The target was a HEPN domain-containing protein from Methanomicrobiales: MTDYEEIGDRWIKQAVHDLQIAEKNLSIAGFDSAAFYSHQSVEKLLKGLISVSGRSIPRTHDLERLGVLLECPDEILPDLIDLMGDYQTSRYPDMSEVIPCEYYTEAIARDRIRKAQKIFAVLLYPDGSNP

The starting binder was an antibody Fv: VH: QVQLTESGPGLVAPSQSLSITCTVSGFSLTSFDMHWVRQPPGKGLEWLVVIEYDGSTAYNSALKSRLSISKDNSKSQVFLKMNSLQTDDTAMYYCARGTSMSYWGQGTTLTVSS VL: DIELTQSPATLSVTPGDSVSLSCRASQSVYFLLHWYQQKSHESPRLLIKYISILASGIPSRFSGSGSGTDFTLSINSVETEDFGMYFCQQDQSNPYTFGGGTKLEIK

Predicted complex (target, then binder):
């Protein structure tokens, strides 16, 4: 028997950890890694929330598609799209004209972390406001 | 039907060691994390340890020198061992299932009395 | 250790009232804050996970909110079955810790 709720809990807990790892990489000037973990944290959160709702986790890295499946608020869809590029660009030096360690500046990394933090706040309702 | 049942010796003298067993049914220990949590009479809850679905463990760092956890997946049993018992280890001991501790046993009382 | 401070210690209400219970963490627990109910002589029961997500089978009159260090459990229109102890719990860092609890009792 598949226990989607337990699977989802594992993904959500790992998602929170990945966000913290993104923040730690920012503090040590690991800006490409900070962007990568920003993407990973959001992907895992979306997948975890799908699973907690009783559905199987899609095999995709497409954050926009995951956001649509969860019926995420429109206010975070642009942030999901912006983070989508970081999955490959932050890991693979041949995916762009500029290698990851030169492309990702502190400003870019902070922007990605801010977007990830916003997505977590909106989806988990940390201030008690429901949309 | 998910069921968790703790069993232990009830009464133990100070400085002794004990084992408490959580016997489970309705699910596999290879699919869920298992925790031990205790509650002294009239007091709050204290987390002790987790054994994860894959056998990895994490202990409350304040108690780690006195605790060990293991499990037997084929017998559906989780074991808590405690050394150097003191009177303030007197509590209800619960096992709980899942990353979020969504299912709890009924608990077993341990009294440590000289 | 992350200390969770719950207030008030006791809350006396009449069925039908709406209430809010507070939990404050000594440092950020991010989103890893959960709520439990414990009735007299019973085991704890998970109510809310990850600040705001209702556990399976929990009535919608329960809700959770908060951010970082300040968290609230709300019960809209308290029912007689809701009286008992409420604990917050964090699993951000080892040791995982519980708050001291809020007792919800009939006025």
């Amino acid at each position: 028997m598949t226990d989607y709720e337990e699977i989802g809990d594992r993904w959500i807990k790992q998602a929170v950890h990945d966000l913290q790892i993104a923040e730690k990489n920012l503090s040590i000037a690991g800006f490409d890694s900070a962007a990568f973990y920003s993407h990973q944290s959001v992907e895992k959160l979306l997948k975890g929330l799908i699973s907690v709702s009783g559905r199987s986790i899609p095999r995709t890295h497409d954050l926009e598609r995951l956001g649509v499946l969860l019926e995420c608020p429109d206010e975070i869809l642009p942030d999901l799209i912006d983070l989508m590029g970081d999955y490959q660009t932050s890991r693979y030096p041949d995916m762009s004209e500029v290698i990851p360690c030169e492309y990702y500046t502190e400003a870019i990394a902070r922007d990605r972390i801010r977007k990830a933090q916003k997505i977590f706040a909106v989806l988990l309702y940390p201030d008690g406001s429901n949309p | 039907q998910v069921q968790l049942t703790e069993s232990g010796p009830g009464l133990v003298a100070p400085s002794q060691s004990l084992s408490i067993t959580c016997t489970v049914s309705g699910f596999s220990l290879t699919s869920f994390d298992m925790h031990w949590v205790r509650q002294p009479p009239g007091k709050g809850l204290e987390w002790l340890v987790v054994i994860e679905y894959d056998g990895s463990t994490a202990y409350n760092s304040a108690l780690k020198s006195r605790l060990s956890i293991s499990k037997d997946n084929s017998k559906s049993q989780v074991f808590l061992k405690m050394n150097s018992l003191q009177t303030d280890d007197t509590a209800m001991y619960y096992c709980a299932r899942g990353t979020s501790m969504s299912y709890w046993g009924q608990g077993t009382t341990l009294t440590v009395s000289s | 250790d992350i200390e969770l401070t719950q207030s008030p210690a006791t809350l006396s209400v009449t069925p039908g009232d709406s209430v809010s219970l507070s939990c404050r963490a000594s440092q950020s627990v991010y989103f890893l804050l959960h709520w439990y109910q414990q009735k007299s002589h019973e085991s704890p029961r998970l109510l809310i996970k990850y600040i705001s997500i209702l556990a399976s089978g929990i009535p919608s009159r329960f809700s959770g909110s908060g951010s970082g260090t300040d968290f609230t459990l709300s019960i809209n229109s308290v029912e007689t079955e809701d009286f008992g102890m409420y604990f917050c719990q964090q699993d951000q860092s080892n040791p995982y810790t519980f708050g001291g609890g809020t007792k919800l009792e009939i006025k």

The site centred on a helical stretch of the target running from E5 to E23, where the charged E5, E6, D9, R10 and K13 mingled with the nonpolar I12, V16 and L19. It extended to M1 and D3 at the N-terminus, to F120 and L124 on a helix near the C-terminus, and to the following loop at Y125 and P126.

Antibody residues are marked HC (heavy chain) or LC (light chain) and numbered sequentially along each chain; unmarked residues belong to the target. Every structure and effect described here was predicted, and none was measured. Each variant was made from the incumbent, the best design up to that point.

## Variant 1

HC T99H was combined with LC K49V. HC T99, in CDR-H3, had hydrogen-bonded to E6 and rested against D9, while the framework residue LC K49 had formed salt bridges with E5 and D9.

The variant scored far below the starting design and was dropped. No reliable binding geometry emerged. Crowding by histidine or loss of a positive charge beside the acidic residues could have been responsible.

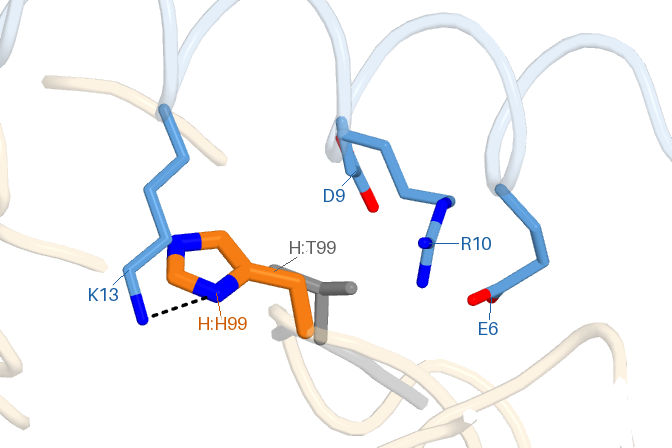
HC T99H is shown with target E6, D9, R10 and K13, with the old side chain gray, the new one orange and target residues blue. Each close-up shows one of several predicted models, with close polar atoms joined by dashes; the text counts only contacts that most of the models share.

## Variant 2

LC F31Y/Q92N altered a CDR-L1 ring that lay against V16, F120 and L124, and a CDR-L3 amide that hydrogen-bonded to Q20.

The pair was predicted to be beneficial, and the variant became the incumbent. LC Y31 still covered F120 and L124, and the shorter LC N92 still reached Q20. Nearby, LC Y50 gained a hydrogen bond to D9 as LC K49 lost its packing there. A subtle adjustment of fit may explain the gain, which could not be assigned to either substitution.

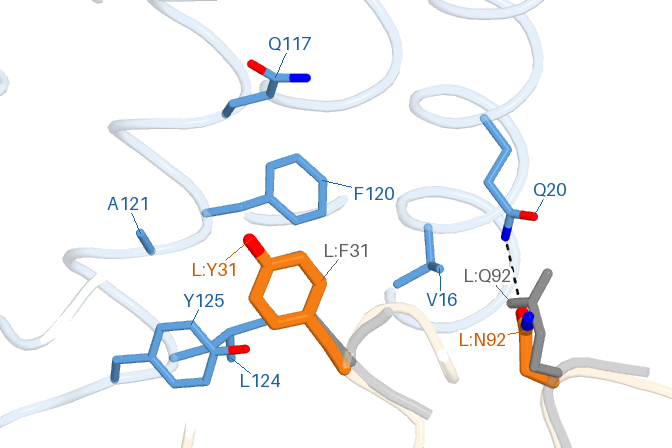
LC F31Y/Q92N is shown with target residues including V16, Q20, F120 and L124.

## Variant 3

LC I51L/S56P changed CDR-L2, where the isoleucine had only grazed L124 and the serine had hydrogen-bonded to E5.

The predicted effect was neutral, so the incumbent stayed. LC L51 met Y125, and LC P56 leaned on E5 without the hydrogen bond. Added packing may have offset the lost polar contact.

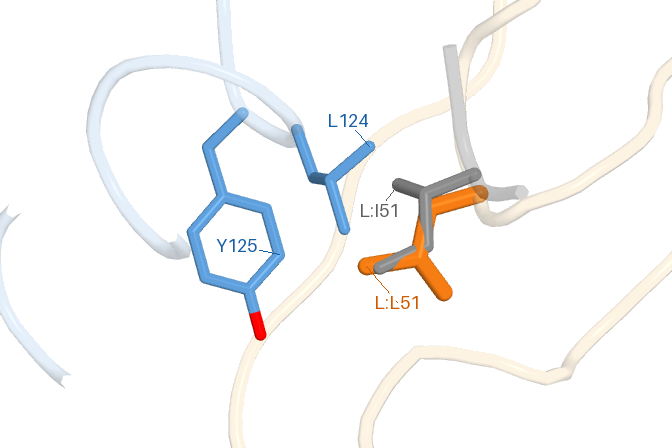
LC I51L is shown beside target L124 and Y125.

## Variant 4

HC S100G and LC Y96N replaced hydroxyl-bearing residues that had hydrogen-bonded to D9 and K13, respectively.

This variant scored about level with the incumbent and was not kept. Neither new residue held a lasting contact, and the bond from LC S56 to E5 also disappeared. These hydrogen bonds apparently added little, perhaps because water can readily satisfy exposed charged groups.

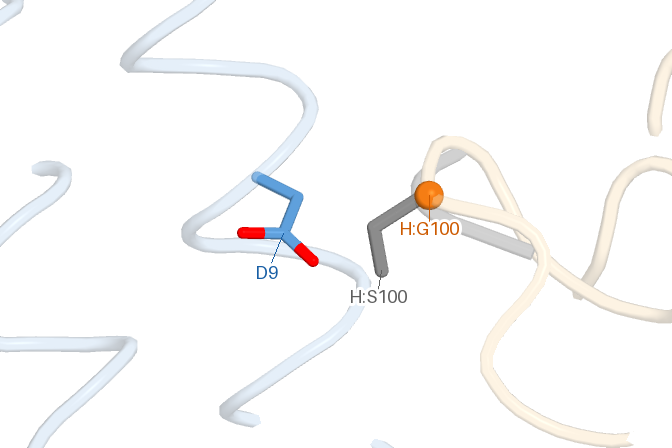
HC S100G is shown beside target D9.

## Variant 5

In HC F32R/G98T/S100H, the replaced phenylalanine had lain against D3 and E6, the glycine had brushed E6, and the serine had hydrogen-bonded to D9.

The combination was predicted to be strongly deleterious and was discarded. The antibody could not be placed with confidence. Although arginine might seem suited to an acidic patch, losing the ring or enlarging two small CDR-H3 residues may have spoiled the fit.

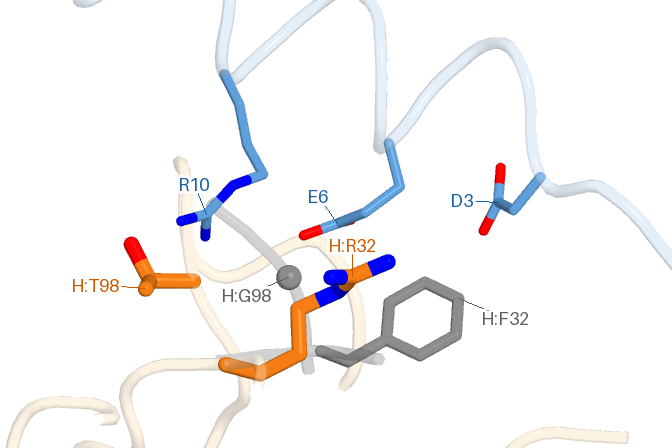
HC F32R/G98T is shown with target D3, E6 and R10.

## Variant 6

HC S100D accompanied LC Y30D/S52G. HC S100 had bonded to D9. LC Y30 had covered V16 and Q20 and hydrogen-bonded to E23, and LC S52 had bonded to the L124 backbone while touching P126.

The result scored far below the incumbent, which remained in place. With no dependable model of the complex, the cause was uncertain, but new carboxylates near D9 and E23 made charge repulsion plausible.

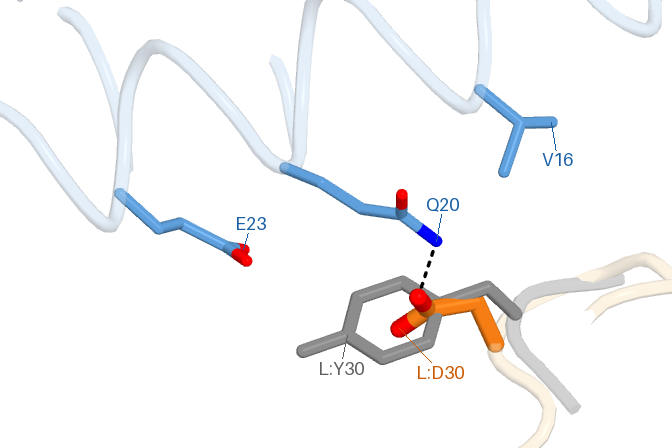
LC Y30D is shown with target V16, Q20 and E23.

## Variant 7

HC F32Y and LC Y30W each exchanged one aromatic residue for another. The former ring had contacted D3 and E6, and the latter V16, Q20 and E23.

Scoring above the incumbent, this variant replaced it. HC Y32 kept the earlier contacts, reached M1 and hydrogen-bonded to D3. LC W30 spread over L19, Q20 and E23, giving up the hydrogen bond to E23. An unfavorable approach of HC D33 to E6 also disappeared, as did hydrogen bonds from LC S56 to E5 and LC D91 to K13. Broader aromatic coverage probably helped, though the substitutions were not tested separately.

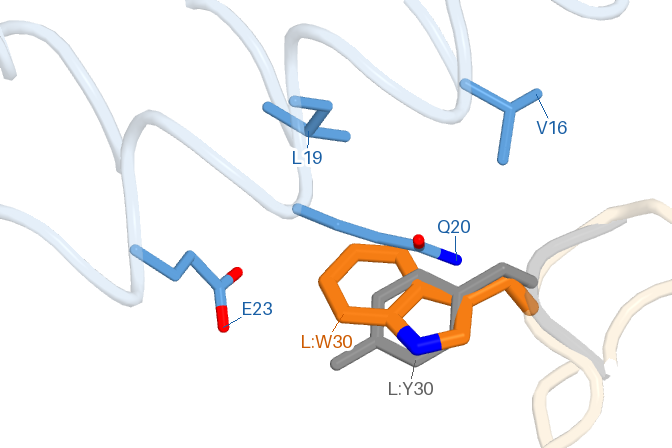
LC Y30W is shown with target V16, L19, Q20 and E23.

## Variant 8

HC S31D/S56N was joined with LC L32N. HC S31 had made a backbone hydrogen bond to R10, HC S56 had no persistent contact, and LC L32 had rested on K13 and V16.

The set was predicted to be beneficial and was carried forward. HC D31 retained the backbone bond, HC N56 remained off the target, and LC N32 only skimmed V16, while LC Y50 gained packing against K13. Aspartate may have complemented the positive R10, although no salt bridge appeared. The contacts did not clearly explain the gain.

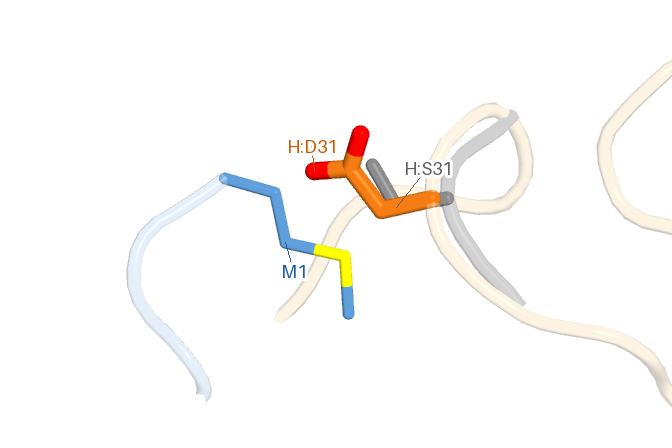
HC S31D is shown with target M1.

## Variant 9

HC M34I and LC S93E changed positions in CDR-H1 and CDR-L3 that had no sustained contact with the target.

The prediction was neutral, and the incumbent stood. Neither new side chain engaged the target, which probably accounted for the indifference.

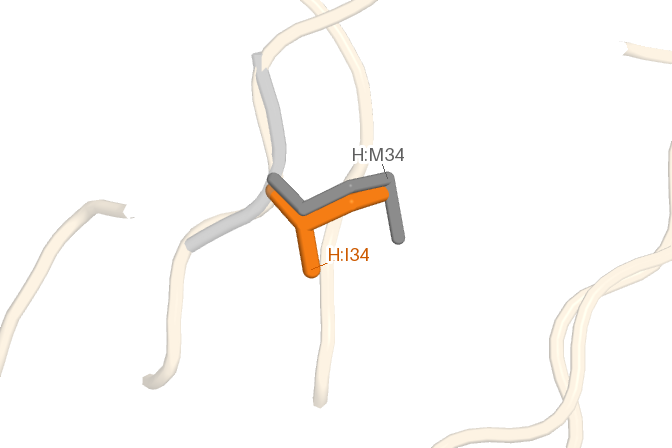
HC M34I is shown with no target residue near enough to draw.

## Variant 10

HC Y32N/R97M was paired with LC S52E. HC Y32 had covered M1, D3 and E6 and hydrogen-bonded to D3, which also formed a salt bridge with HC R97. LC S52 had contacted the L124 backbone and P126.

The variant scored far below the incumbent and was set aside. HC N32 made only glancing contacts, HC M97 left the target, and HC D33 again approached E6. LC E52 lay along L124 to P126 and bonded to the Y125 backbone. Losing the hold around D3 was a likely cause, despite new packing there by HC F27.

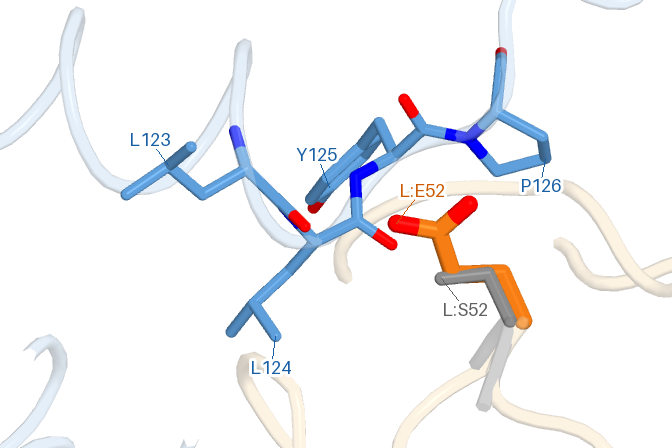
LC S52E is shown with target L123, L124, Y125 and P126.

## Variant 11

HC T99I and LC S52T enlarged two small polar residues. HC T99 had bonded to E6 through both backbone and side chain, and LC S52 to the backbone of L124.

The pair was predicted to be deleterious and was not retained. HC I99 kept the backbone bond and pressed against E6, D9 and R10, while LC T52 kept its bond and added packing. However, HC D33 neared E6, and LC I53 lost contact with L124. Extra nonpolar surface may have been a poor exchange for the hydroxyl facing E6.

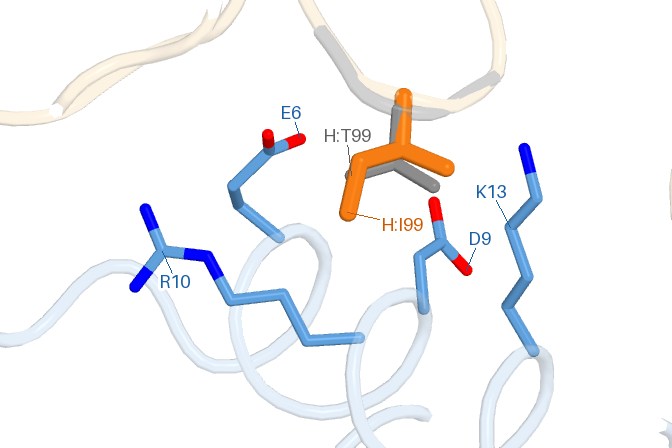
HC T99I is shown with target E6, D9, R10 and K13.

## Variant 12

HC Y53Q came with LC I51V/S52Y. In the incumbent, HC Y53 lay against R10, LC I51 against Y125, and LC S52 against P126 while bonding to the L124 backbone.

This combination scored below the incumbent and was dropped. HC Q53 hydrogen-bonded to R10 and LC Y52 to Y125, but the bond to L124 vanished and LC V51 lost touch with the target. Packing by HC Y32, LC Y31 and LC I53 also diminished. The new hydrogen bonds apparently did not repay the loss of close fit.

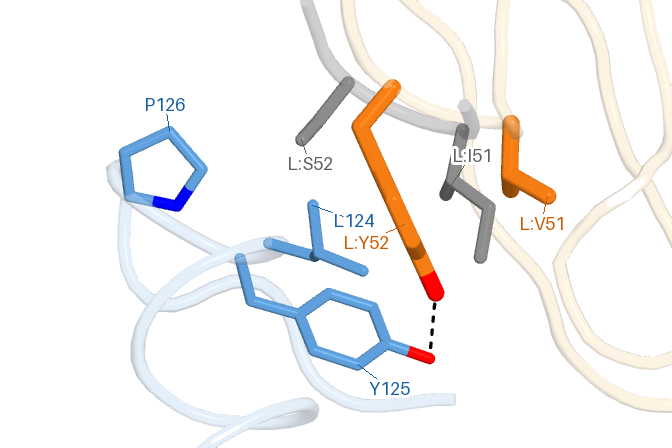
LC I51V/S52Y is shown with target L124, Y125 and P126.

## Variant 13

LC S56T/D91S replaced a serine that made a backbone hydrogen bond to E5 and an aspartate that formed a salt bridge with K13.

The change was predicted to be neutral, leaving the incumbent in place. LC T56 added a side-chain bond to E5. The salt bridge was lost, along with hydrogen bonds from LC Y96 to K13 and LC Y50 to the D9 backbone. Either these interactions contributed little or the gain at E5 compensated for them.

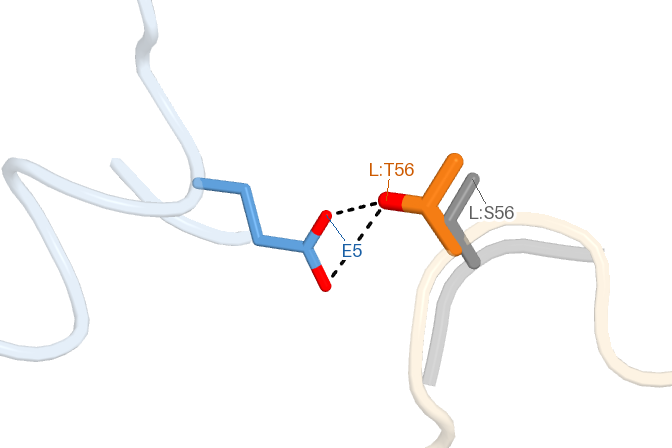
LC S56T is shown beside target E5.

## Variant 14

HC T99N was combined with the reversion LC N32L. The threonine had bonded to E6 and touched D9, while the asparagine had only brushed V16.

The variant scored below the incumbent and went no further. LC L32 regained its contacts with K13 and V16. HC N99 kept the backbone bond to E6 but lacked the side-chain bond, and HC D33 again approached E6. The resemblance to variant 11 suggested that threonine suited this position particularly well, although the reversion may also have contributed.

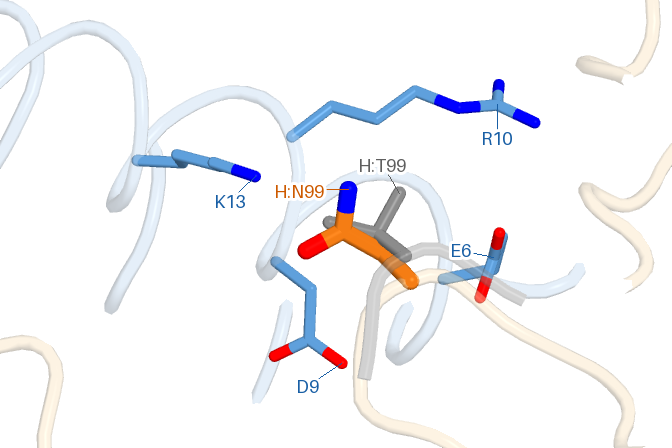
HC T99N is shown with target E6, D9, R10 and K13.

## Variant 15

LC Y31M/D91S altered the ring lying on V16, F120, L124 and Y125, together with the salt-bridge partner of K13.

The predicted effect was strongly deleterious, and the incumbent was kept. LC M31 touched the same residues as the tyrosine, and the polar losses matched those of variant 13. Because that variant also carried LC D91S and was neutral, LC Y31M was the likelier cause. A flexible methionine may reach the same neighbors without filling the space as a rigid ring does.

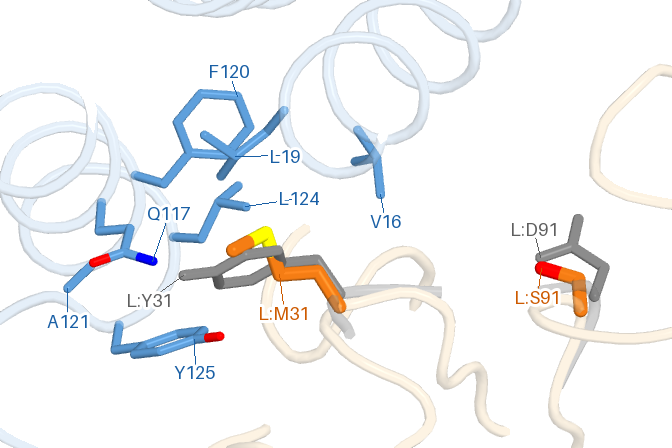
LC Y31M/D91S is shown with target residues including V16, F120, L124 and Y125.

## Variant 16

HC S100T was paired with the reversion LC W30Y. The serine had hydrogen-bonded to D9, and the tryptophan had covered L19, Q20 and E23.

The variant scored about the same as the incumbent and was not adopted. HC T100 kept the bond to D9 and added packing, while LC Y30 contacted V16 and Q20 and recovered its bond to E23. Either ring seemed acceptable here, unless the two substitutions had opposing effects.

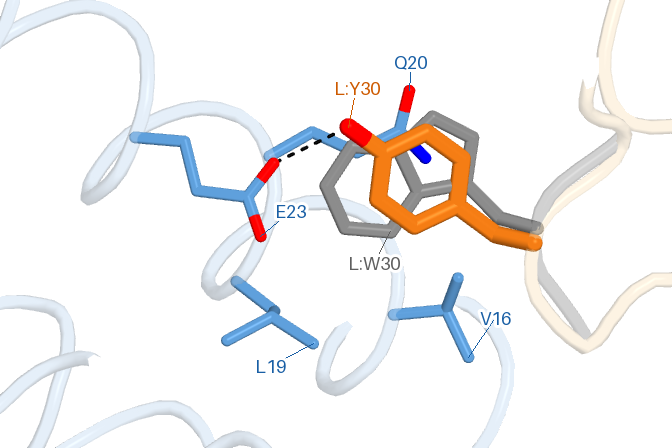
LC W30Y is shown with target V16, L19, Q20 and E23.

## Variant 17

HC S100G accompanied LC Y31R/S52R. HC S100 had bonded to D9, LC Y31 had occupied the patch around F120, and LC S52 had contacted L124 and P126.

The set was predicted to be strongly deleterious and was rejected. The modelled antibody shifted to a different position, where LC R31 formed a salt bridge with D74, bonded to the C72 backbone and touched L77. HC G100 grazed E64, and LC R52 found no stable partner. Since HC S100G had been tolerated in variant 4, the arginines probably clashed with the largely nonpolar surface they would otherwise have faced.

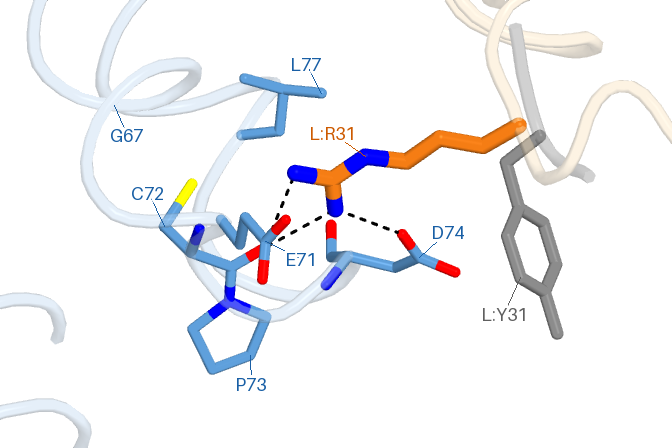
LC Y31R is shown near target C72, D74 and L77, with the old binder superimposed on the new pose.

## The resulting design

Variant 8 was the best design overall: VH: QVQLTESGPGLVAPSQSLSITCTVSGFSLTDYDMHWVRQPPGKGLEWLVVIEYDGNTAYNSALKSRLSISKDNSKSQVFLKMNSLQTDDTAMYYCARGTSMSYWGQGTTLTVSS VL: DIELTQSPATLSVTPGDSVSLSCRASQSVWYNLHWYQQKSHESPRLLIKYISILASGIPSRFSGSGSGTDFTLSINSVETEDFGMYFCQQDNSNPYTFGGGTKLEIK

It carried HC S31D/F32Y/S56N and LC Y30W/F31Y/L32N/Q92N. It scored far above the starting antibody, and its interface was predicted with confidence.

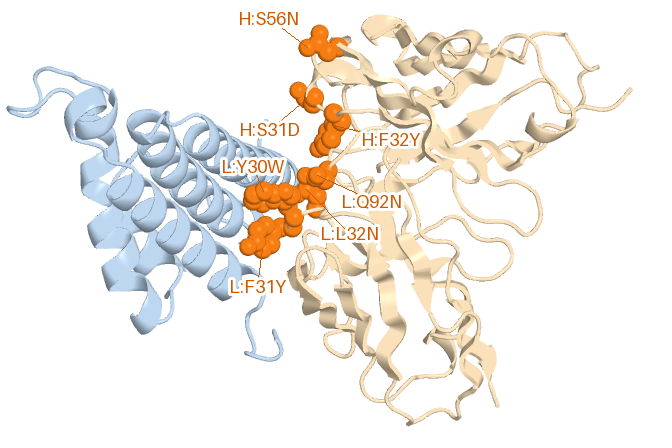
The final complex is shown with the target pale blue, the binder pale orange and the side chains that differ from the start as orange spheres.

## What the predictions favored

Because substitutions were made in groups, preferences at single positions remain inferences. The predictions favored aromatic residues across the site: tyrosine at LC 31 against V16, F120, L124 and Y125, tryptophan or tyrosine at LC 30 beside Q20 and E23, and tyrosine at HC 32 over M1, D3 and E6. HC Y53 and LC Y50 supplied further packing along the helix.

The acidic residues were best met by positive charges and compact hydrogen-bond donors, with HC R97 at D3, LC K49 at E5 and D9, and threonine at HC 99 facing E6. Serine suited LC 52 beside the L124 backbone, and every variant that replaced it scored lower. There was more latitude at LC 56, LC 93 and LC 96, and HC 100 accepted glycine, serine or threonine.

The predictions argued against bulky residues at HC 98 to 100, new carboxylates facing D9 or E23, removal of the positive partners of D3, E5 and D9, and flexible or charged replacements for the ring at LC 31.